# Mutating a minibinder against a DUF3806 protein

The binder covers a mixed surface of helices, strands and loops on a DUF3806 domain-containing protein from Acidobacteriaceae. Methionines, leucines and aromatic rings lie there among charged side chains and exposed backbone.

Target sequence: MSAKDRLQQQQFGSLDEMMGAFAQEAVRQAAESHGMMLDFSPESVARLDTVLAAEKPGTGSDLEWATRLWGGYFGEVFRHNHPGNWVMAVYPGSDLSMPVIEVSGSQLYPLLKVQRRLTMGPAEDLASFYAKVSAALQARAKAN

The starting binder, 88 residues long: MPRYNPRGNFPGSGESLARALLGWALARASDDDLGLRPPDAKPVVRPDGFREEFEAFARSYDPSVSEEDIRRFFEEYPVYRRAWEESA

Predicted complex (target, then binder):
């Protein structure tokens, strides 16, 4: 049974646990398939960009899985470096429900950003997005 | 005890044209719309290049795409209609 099949069938105790499991599988695949160490540091976001440049998931269920897998990792970088929890939310203007990170009543969409990177290419780099959002999160923590 | 595994429904995960188009449209969201947005904020839909890129994506996904298919998409997701109309 592939890791994709196992993780999609597995039951978890919470959304945080589920997304953490996807992120750990992303770490394993980055090492084994791409030779990249993903350690949840801010610096690993540039390494994730390199991994995503090599990923060609197409459309449909392969793109959905790649989005969950690599988006789970990207979201966990935020959670390893800032407060926040995964929740299910509906993206405004749509009927789509997805895991998002909620921080102090605001929402961050790491899965959508990863999907933009995968489908629209390197102009949608993750490192610039992370730096901007991380700075805003740090500013909020200092003001409180 | 029951365990938790919500899949959600992602853009680009469906096999339909409408889901693929929604996935493409949501991928155009700005970085500001994807990071630290209030839950009630409306999406900012950028009109620049929207129509040309929308039509190119739709045809690459399904070369038989019709004007009726496009009309139905905007009926279901009207937030994007103005950007498509204004980017002509």
């Amino acid at each position: 049974m592939s890791a994709k099949d196992r993780l999609q069938q597995q039951q978890f105790g919470s959304l945080d646990e589920m997304m953490g499991a996807f992120a750990q599988e992303a770490v394993r695949q980055a090492a084994e398939s791409h030779g990249m160490m993903l350690d949840f540091s801010p610096e690993s976001v540039a390494r994730l960009d390199t991994v995503l440049a090599a990923e060609k998931p197409g459309t449909g269920s392969d793109l959905e899985w790649a989005t969950r897998l690599w988006g789970g990792y990207f979201g966990e970088v935020f959670r390893h470096n800032h407060p926040g929890n995964w929740v299910m939310a509906v993206y405004p203007g749509s009927d789509l429900s997805m895991p998002v990170i909620e921080v102090s009543g605001s929402q961050l969409y790491p899965l959508l950003k990863v999907q933009r990177r995968l489908t629209m290419g390197p102009a949608e780099d993750l490192a610039s997005f992370y730096a901007k959002v991380s700075a805003a999160l740090q500013a909020r923590a200092k003001a409180n | 005890m029951p365990r938790y595994n919500p899949r959600g429904n992602f853009p680009g995960s469906g096999e339909s044209l409408a889901r693929a188009l929604l996935g493409w449209a949501l991928a155009r969201a700005s970085d500001d719309d994807l990071g630290l947005r209030p839950p009630d904020a409306k999406p900012v839909v950028r009109p620049d290049g929207f129509r040309e890129e929308f039509e190119a994506f739709a045809r690459s996904y399904d070369p038989s795409v019709s004007e009726e298919d496009i009309r139905r998409f905007f009926e279901e997701y009207p937030v994007y209609r103005r950007a498509w109309e204004e980017s002509a």

All structures and binding effects here are computed from modelled interfaces, not measured. Each mutant is made from, and compared with, the working design, meaning the best one so far.

## Alanine in place of Arg72

Is predicted binding lower or higher with alanine in place of the binder's Arg72? Neither; it is essentially the same. Both side chains, in the third helix, lack any steady contact with the target. The working design keeps arginine.

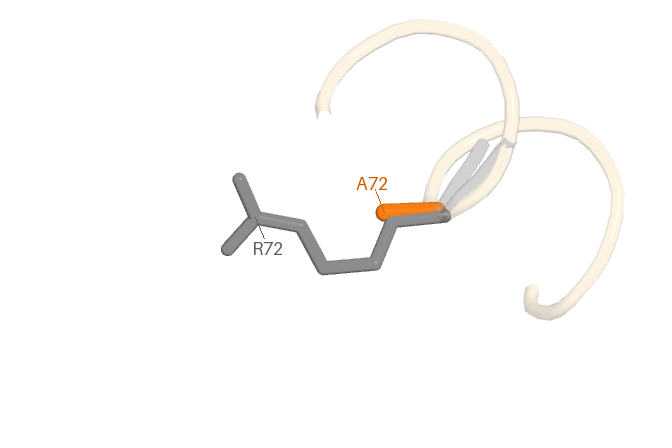
Position 72 with the old binder laid onto the new pose, arginine in gray and alanine in orange; target residues would be blue, but none is near enough to draw. Only one of the repeated predictions is pictured each time, with dashes for its possible hydrogen bonds; some don't hold up in repeat predictions, and the text doesn't count them.

## Valine in place of Gly23

Would valine in place of the binder's Gly23 hurt how it sticks to the target? No, it is predicted to help. Glycine, in the first helix, makes no lasting contact, whereas valine grazes the target's Leu96, Leu112 and Gln115. It may fill a little space beside the leucines, or steady a helix that glycine leaves flexible. Val23 joins the working design.

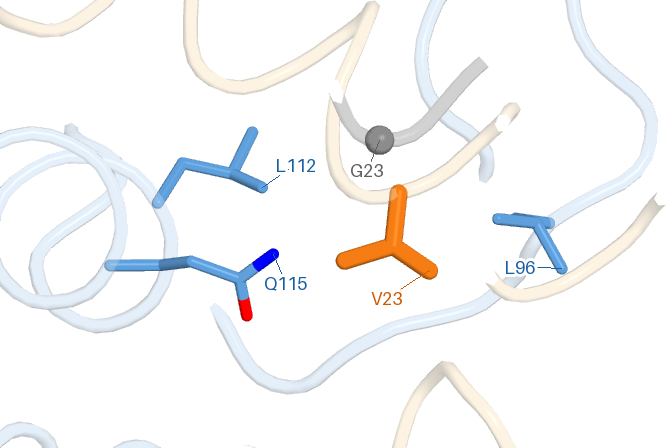
Valine in place of Gly23, with the target's Leu96, Leu112 and Gln115.

## Aspartate in place of Phe57

Aspartate in place of the binder's Phe57: keep or toss? Toss; predicted binding worsens. From the second helix, phenylalanine rests against the target's Thr59 and Leu63. Aspartate holds on to neither, probably because a short, charged group is a poor partner for nonpolar surface.

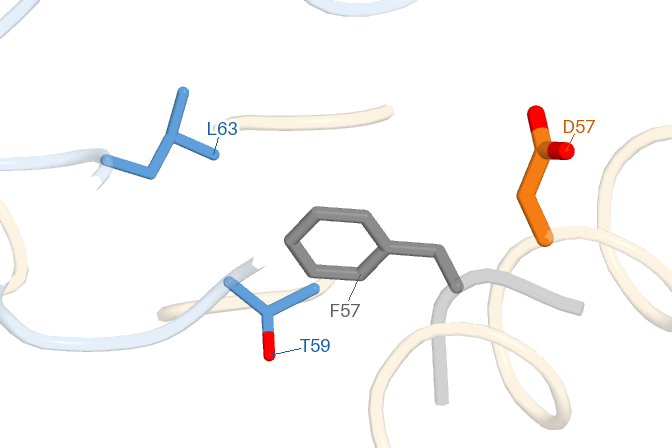
Aspartate in place of Phe57, with the target's Thr59 and Leu63.

## Glutamine in place of Tyr4

What happens to binding with glutamine in place of the binder's Tyr4? It is predicted to go down. This loop tyrosine forms a backbone hydrogen bond with the target's Phe12 and lies against Ser14 and Leu15. Glutamine only brushes the area, and the binder's Pro6 takes over those contacts. The ring seems to hold the loop in register. Tyrosine stays.

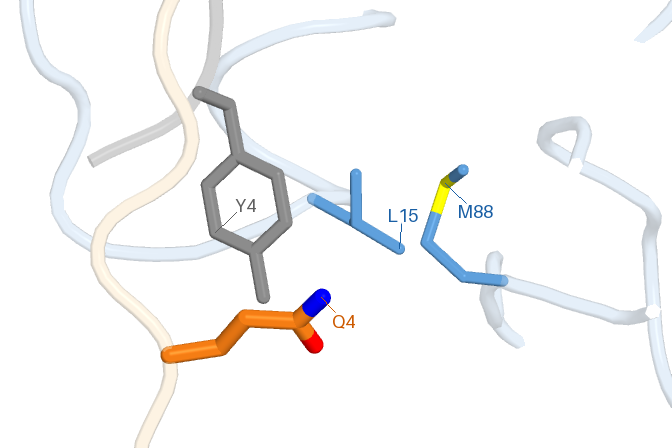
Glutamine in place of Tyr4, the old binder laid onto the new pose, with the target's Leu15 and Met88.

## Phenylalanine in place of Arg28

Is modelled binding lower or higher with phenylalanine in place of the binder's Arg28? Lower. Either side chain leans from the first helix onto the target's Met120, so the ring finds no new partner. Elsewhere, the binder's Ala27 loses the target's Gln115, and its Pro39 loses the target's Gln107, hinting at a shifted fit. Arginine stays.

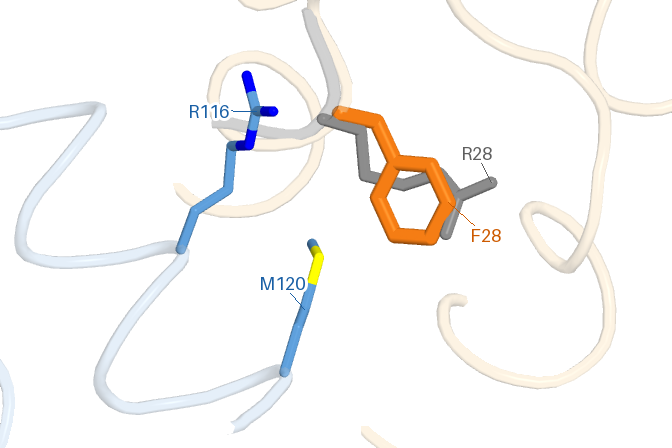
Phenylalanine in place of Arg28, with the target's Arg116 and Met120.

## Glycine in place of Ala27

Would glycine in place of the binder's Ala27 hurt binding? Yes, it is predicted to hurt badly. Alanine nestles against the target's Gln115 and Arg116, while glycine offers only a backbone hydrogen bond to Arg116. Removing the methyl group probably costs both close packing and stability in the first helix. The mutation is dropped.

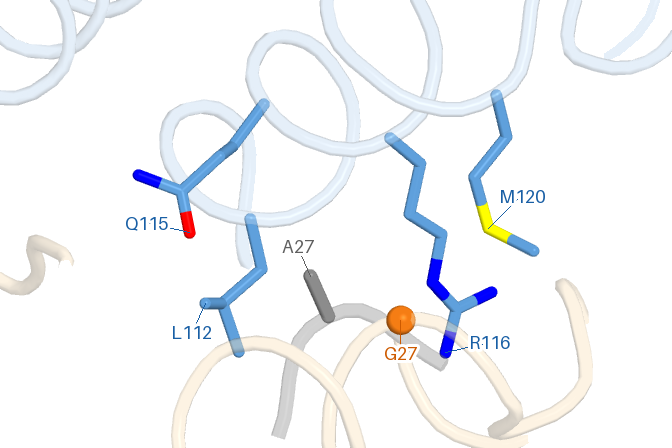
Glycine in place of Ala27, with the target's Leu112, Gln115, Arg116 and Met120.

## Alanine in place of Arg72, alongside Val23

Alanine in place of the binder's Arg72, now with Val23 present: keep or toss? Keep; predicted binding improves. Neither residue touches the target steadily, so contacts do not explain the gain. Since the same mutation made no real difference earlier, it may depend on context or reflect variation between predictions. Ala72 enters the working design.

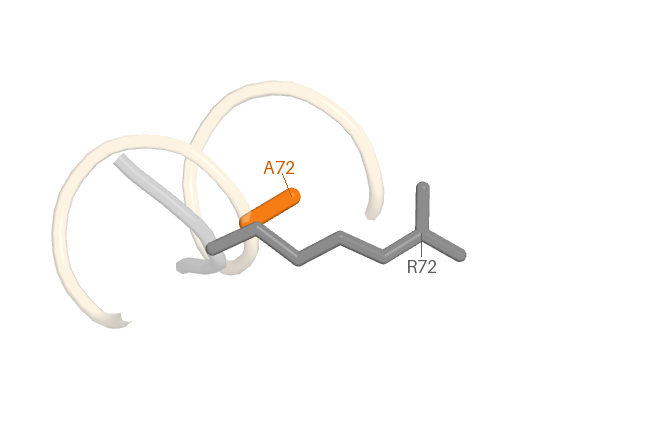
Alanine in place of Arg72, with no target residue near enough to draw.

## Phenylalanine in place of Leu34 and of Tyr77

What happens with phenylalanine in place of both Leu34 and Tyr77 in the binder's loops? Predicted binding falls sharply. Leu34 sits among the target's Tyr109, Leu112, Lys113 and Phe129. The larger ring keeps the backbone hydrogen bond to Tyr109 but trades Phe129 for Tyr91 and Arg116.

At binder position 77, removing the hydroxyl ends a hydrogen bond to the target's Asp95, and the ring lies against Ser94 instead. Either mutation could be responsible, and neither is kept.

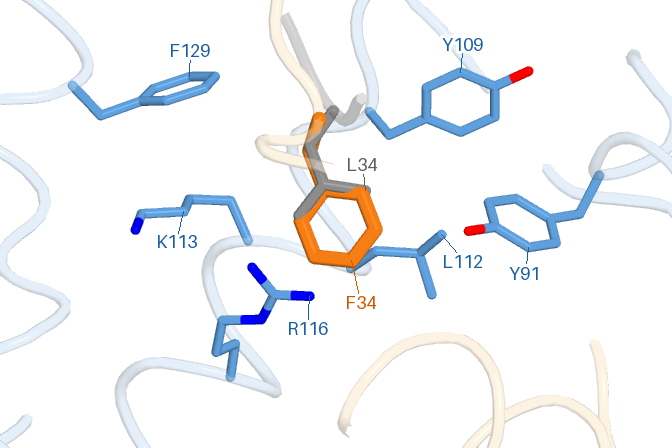
Phenylalanine in place of Leu34, with the target's Tyr91, Tyr109, Leu112, Lys113, Arg116 and Phe129.

## Arginine in place of Ser13

Is predicted binding lower or higher with arginine in place of the binder's Ser13? Much lower. Both residues merely skim the target's Glu64, and arginine forms no salt bridge with it. A long, positive side chain may sit poorly in this loop near the target's Arg68, though the local contacts do not explain so large a loss. Serine stays.

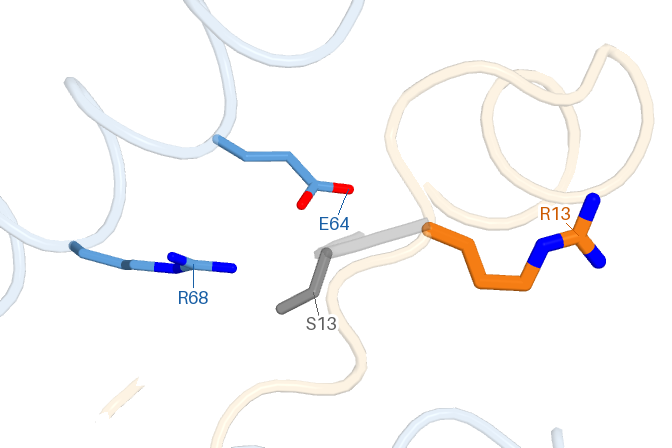
Arginine in place of Ser13, with the target's Glu64 and Arg68.

## Asparagine in place of Arg37

Would asparagine in place of the binder's Arg37 hurt binding? Yes, it is expected to. The loop's backbone hydrogen bond to the target's Gln107 survives, but contact with Pro92 and Tyr109 is lost. Asparagine is presumably too short to lie across those rings as arginine does, and it is not kept.

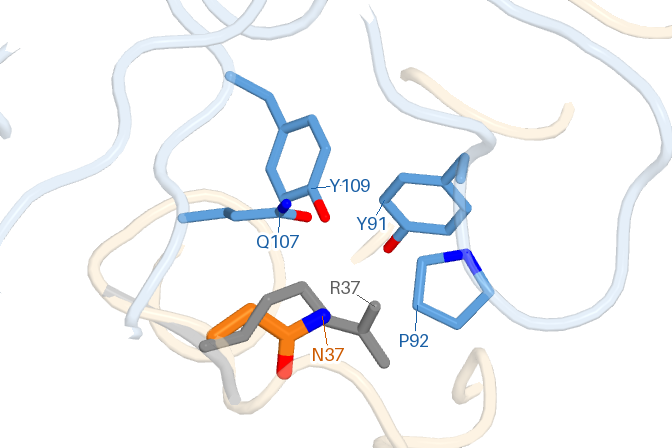
Asparagine in place of Arg37, with the target's Tyr91, Pro92, Gln107 and Tyr109.

## Tyrosine in place of Phe10

Tyrosine in place of the binder's Phe10: keep or toss? Toss; predicted binding worsens greatly. Phenylalanine reaches from its loop into a largely greasy pocket of the target's Met18, Met19, Phe22, Arg68, Pro99 and Leu111. Tyrosine retains only Arg68 and Pro99. Its hydroxyl likely needs space and a hydrogen-bond partner that the pocket does not provide.

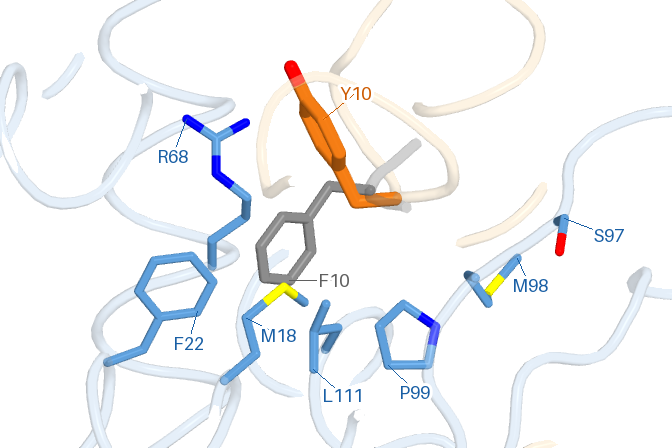
Tyrosine in place of Phe10, with the target's Met18, Phe22, Arg68, Ser97, Met98, Pro99 and Leu111.

## Alanine in place of Val23

What happens with alanine in place of the binder's Val23? Predicted binding drops steeply. Alanine still grazes the target's Gln115 but falls short of Leu96 and Leu112. Because alanine suits helices well, valine's advantage over both it and glycine probably comes from nonpolar bulk more than helix stability. Valine stays.

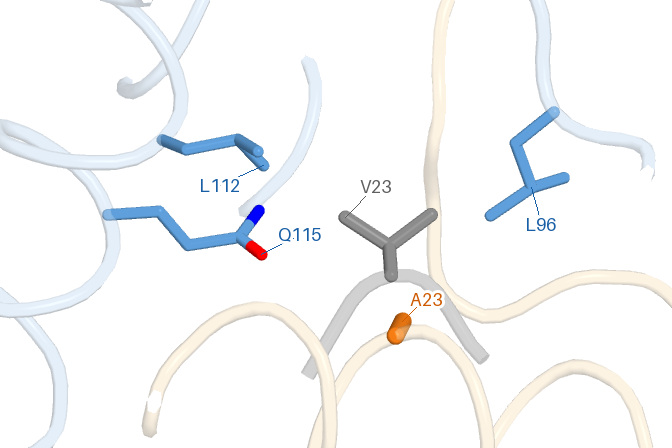
Alanine in place of Val23, with the target's Leu96, Leu112 and Gln115.

## Methionine in place of Ala27

Is computed binding lower or higher with methionine in place of the binder's Ala27? Lower. Methionine still meets the target's Gln115 and Arg116, but gives up Leu112 and the backbone hydrogen bond to Arg116. Together with the glycine mutant, this suggests room for a methyl group and little more. Alanine stays.

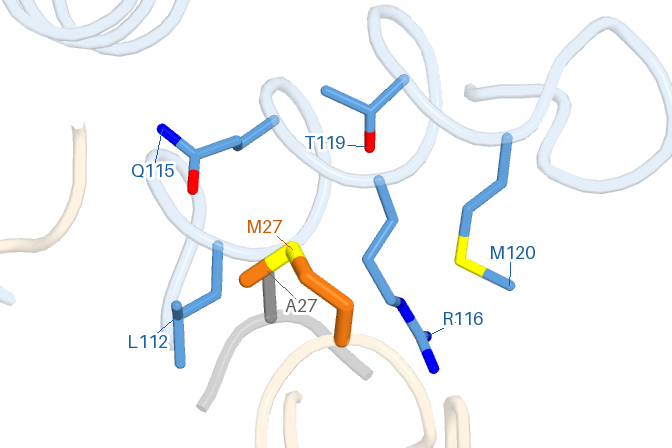
Methionine in place of Ala27, with the target's Leu112, Gln115, Arg116, Thr119 and Met120.

## Arginine in place of Phe57

Would arginine in place of the binder's Phe57 hurt binding? Yes, severely, by prediction. Arginine reaches the target's Thr59 but not Leu63, and the binder's Tyr61 loses Thr59. With both charges faring worse than phenylalanine, this position appears to need a nonpolar group. The mutant is set aside.

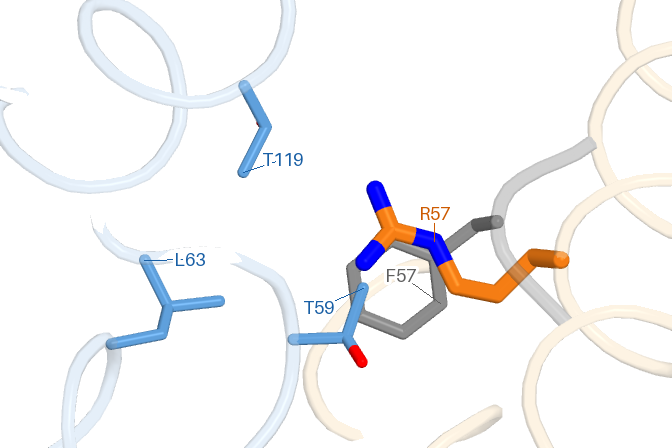
Arginine in place of Phe57, with the target's Thr59, Leu63 and Thr119.

## Leucine in place of Arg7 and of Phe10

Leucine in place of both Arg7 and Phe10 in the binder: keep or toss? Toss; predicted binding is far weaker. Arg7 has no steady partner, while its replacement meets the target's Gln8, Met18, Phe22 and Arg68. Leucine at position 10 keeps the target's Arg68 and Leu111 and adds Met98, but loses Met18, Met19, Phe22 and Pro99. Poorer filling of the pocket is plausible, though the mutations' effects cannot be separated.

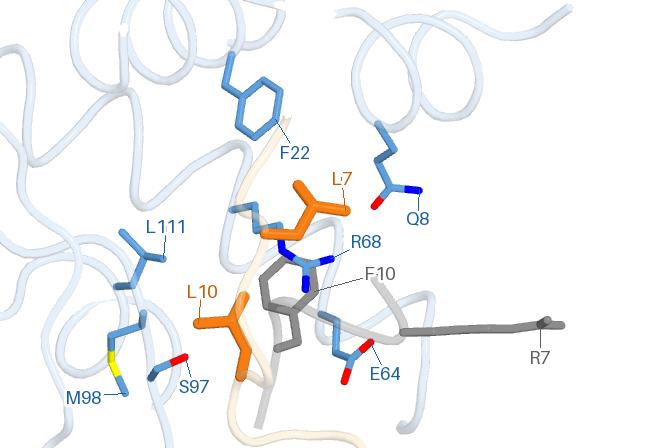
Leucine in place of Arg7 and Phe10, the old binder laid onto the new pose, with the target's Gln8, Phe22, Glu64, Arg68, Ser97, Met98 and Leu111.

## Glutamine in place of Leu22, leucine in place of Glu55

What happens with glutamine in place of the binder's Leu22 and leucine in place of its Glu55? Predicted binding goes up. Leu22, in the first helix, lies against the target's Ser94 and Leu96. Glutamine keeps Leu96 and hydrogen-bonds to Asp95, which may suit this partly polar loop.

Binder position 55, in the second helix, has no lasting target contact either way, although the binder's Ser60 gains a hydrogen bond to the target's Thr59. Neither mutation can be credited alone, and both join the working design.

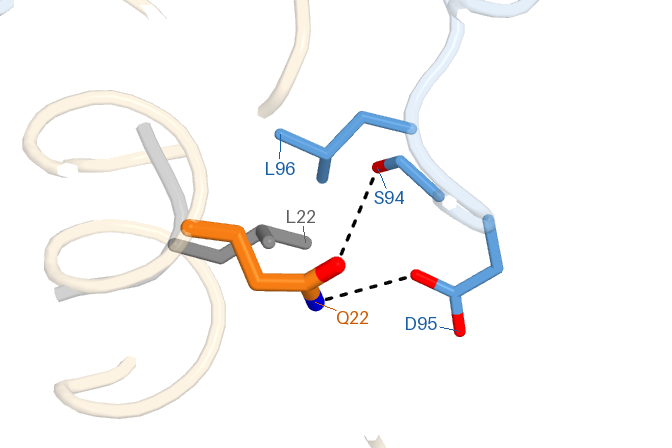
Glutamine in place of Leu22, with the target's Ser94, Asp95 and Leu96.

## Serine in place of Asn5

Is predicted binding lower or higher with serine in place of the binder's Asn5? Neither, really. Asparagine rests on the target's Gln11, whereas serine lightly touches Gln10, Gln11 and Met18. This loop position seems to tolerate either small polar residue, and the working design keeps asparagine.

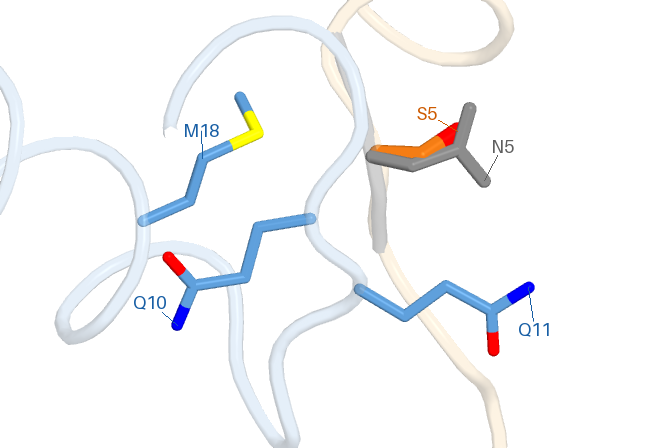
Serine in place of Asn5, with the target's Gln10, Gln11 and Met18.

## The resulting design

The best design has glutamine in place of Leu22, valine in place of Gly23, leucine in place of Glu55 and alanine in place of Arg72. It is predicted to bind far better than the starting binder.

Its sequence: MPRYNPRGNFPGSGESLARALQVWALARASDDDLGLRPPDAKPVVRPDGFREEFLAFARSYDPSVSEEDIRAFFEEYPVYRRAWEESA

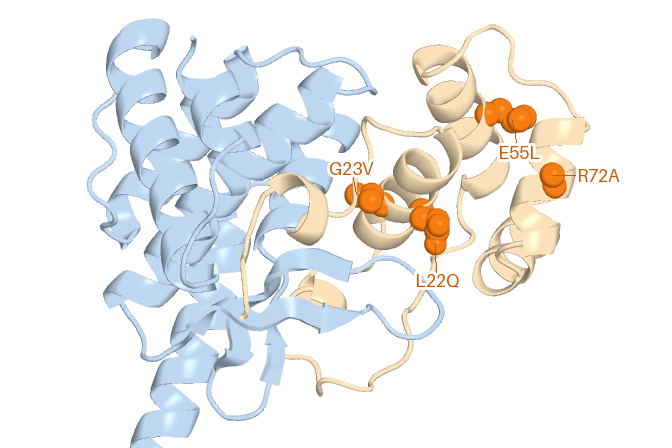
The final complex, with the target in pale blue, the binder in pale orange and side chains that differ from the start as orange spheres.

## What does this target want from a binder?

The predictions favor nonpolar side chains matched in size to their sites. The binder's Phe10 fills the pocket around the target's Met18 and Phe22, its Tyr4 covers the target's Leu15, and its Phe57 covers the target's Leu63. In the first helix, they favor valine at 23, beside the target's Leu96, and alanine at 27, against the target's Arg116. Arginine is preferred at binder positions 28 and 37.

The modelled interface also uses backbone hydrogen bonds from the binder's Leu34 and Leu36 to the target's Tyr109 and Gln107. The binder's Asp31 and Asp32 form salt bridges with the target's Lys113 and Lys132, and its Gln22 and Tyr77 hydrogen-bond to the target's Asp95. None of these binder positions was tested alone.

On the binder, the predictions argue against a hydroxyl on the ring at 10, a charge at 57, arginine at 13, shrinking 23 or 37, and resizing 27. A hydrophobic swap or a nearby opposite charge is no guarantee of a better predicted fit.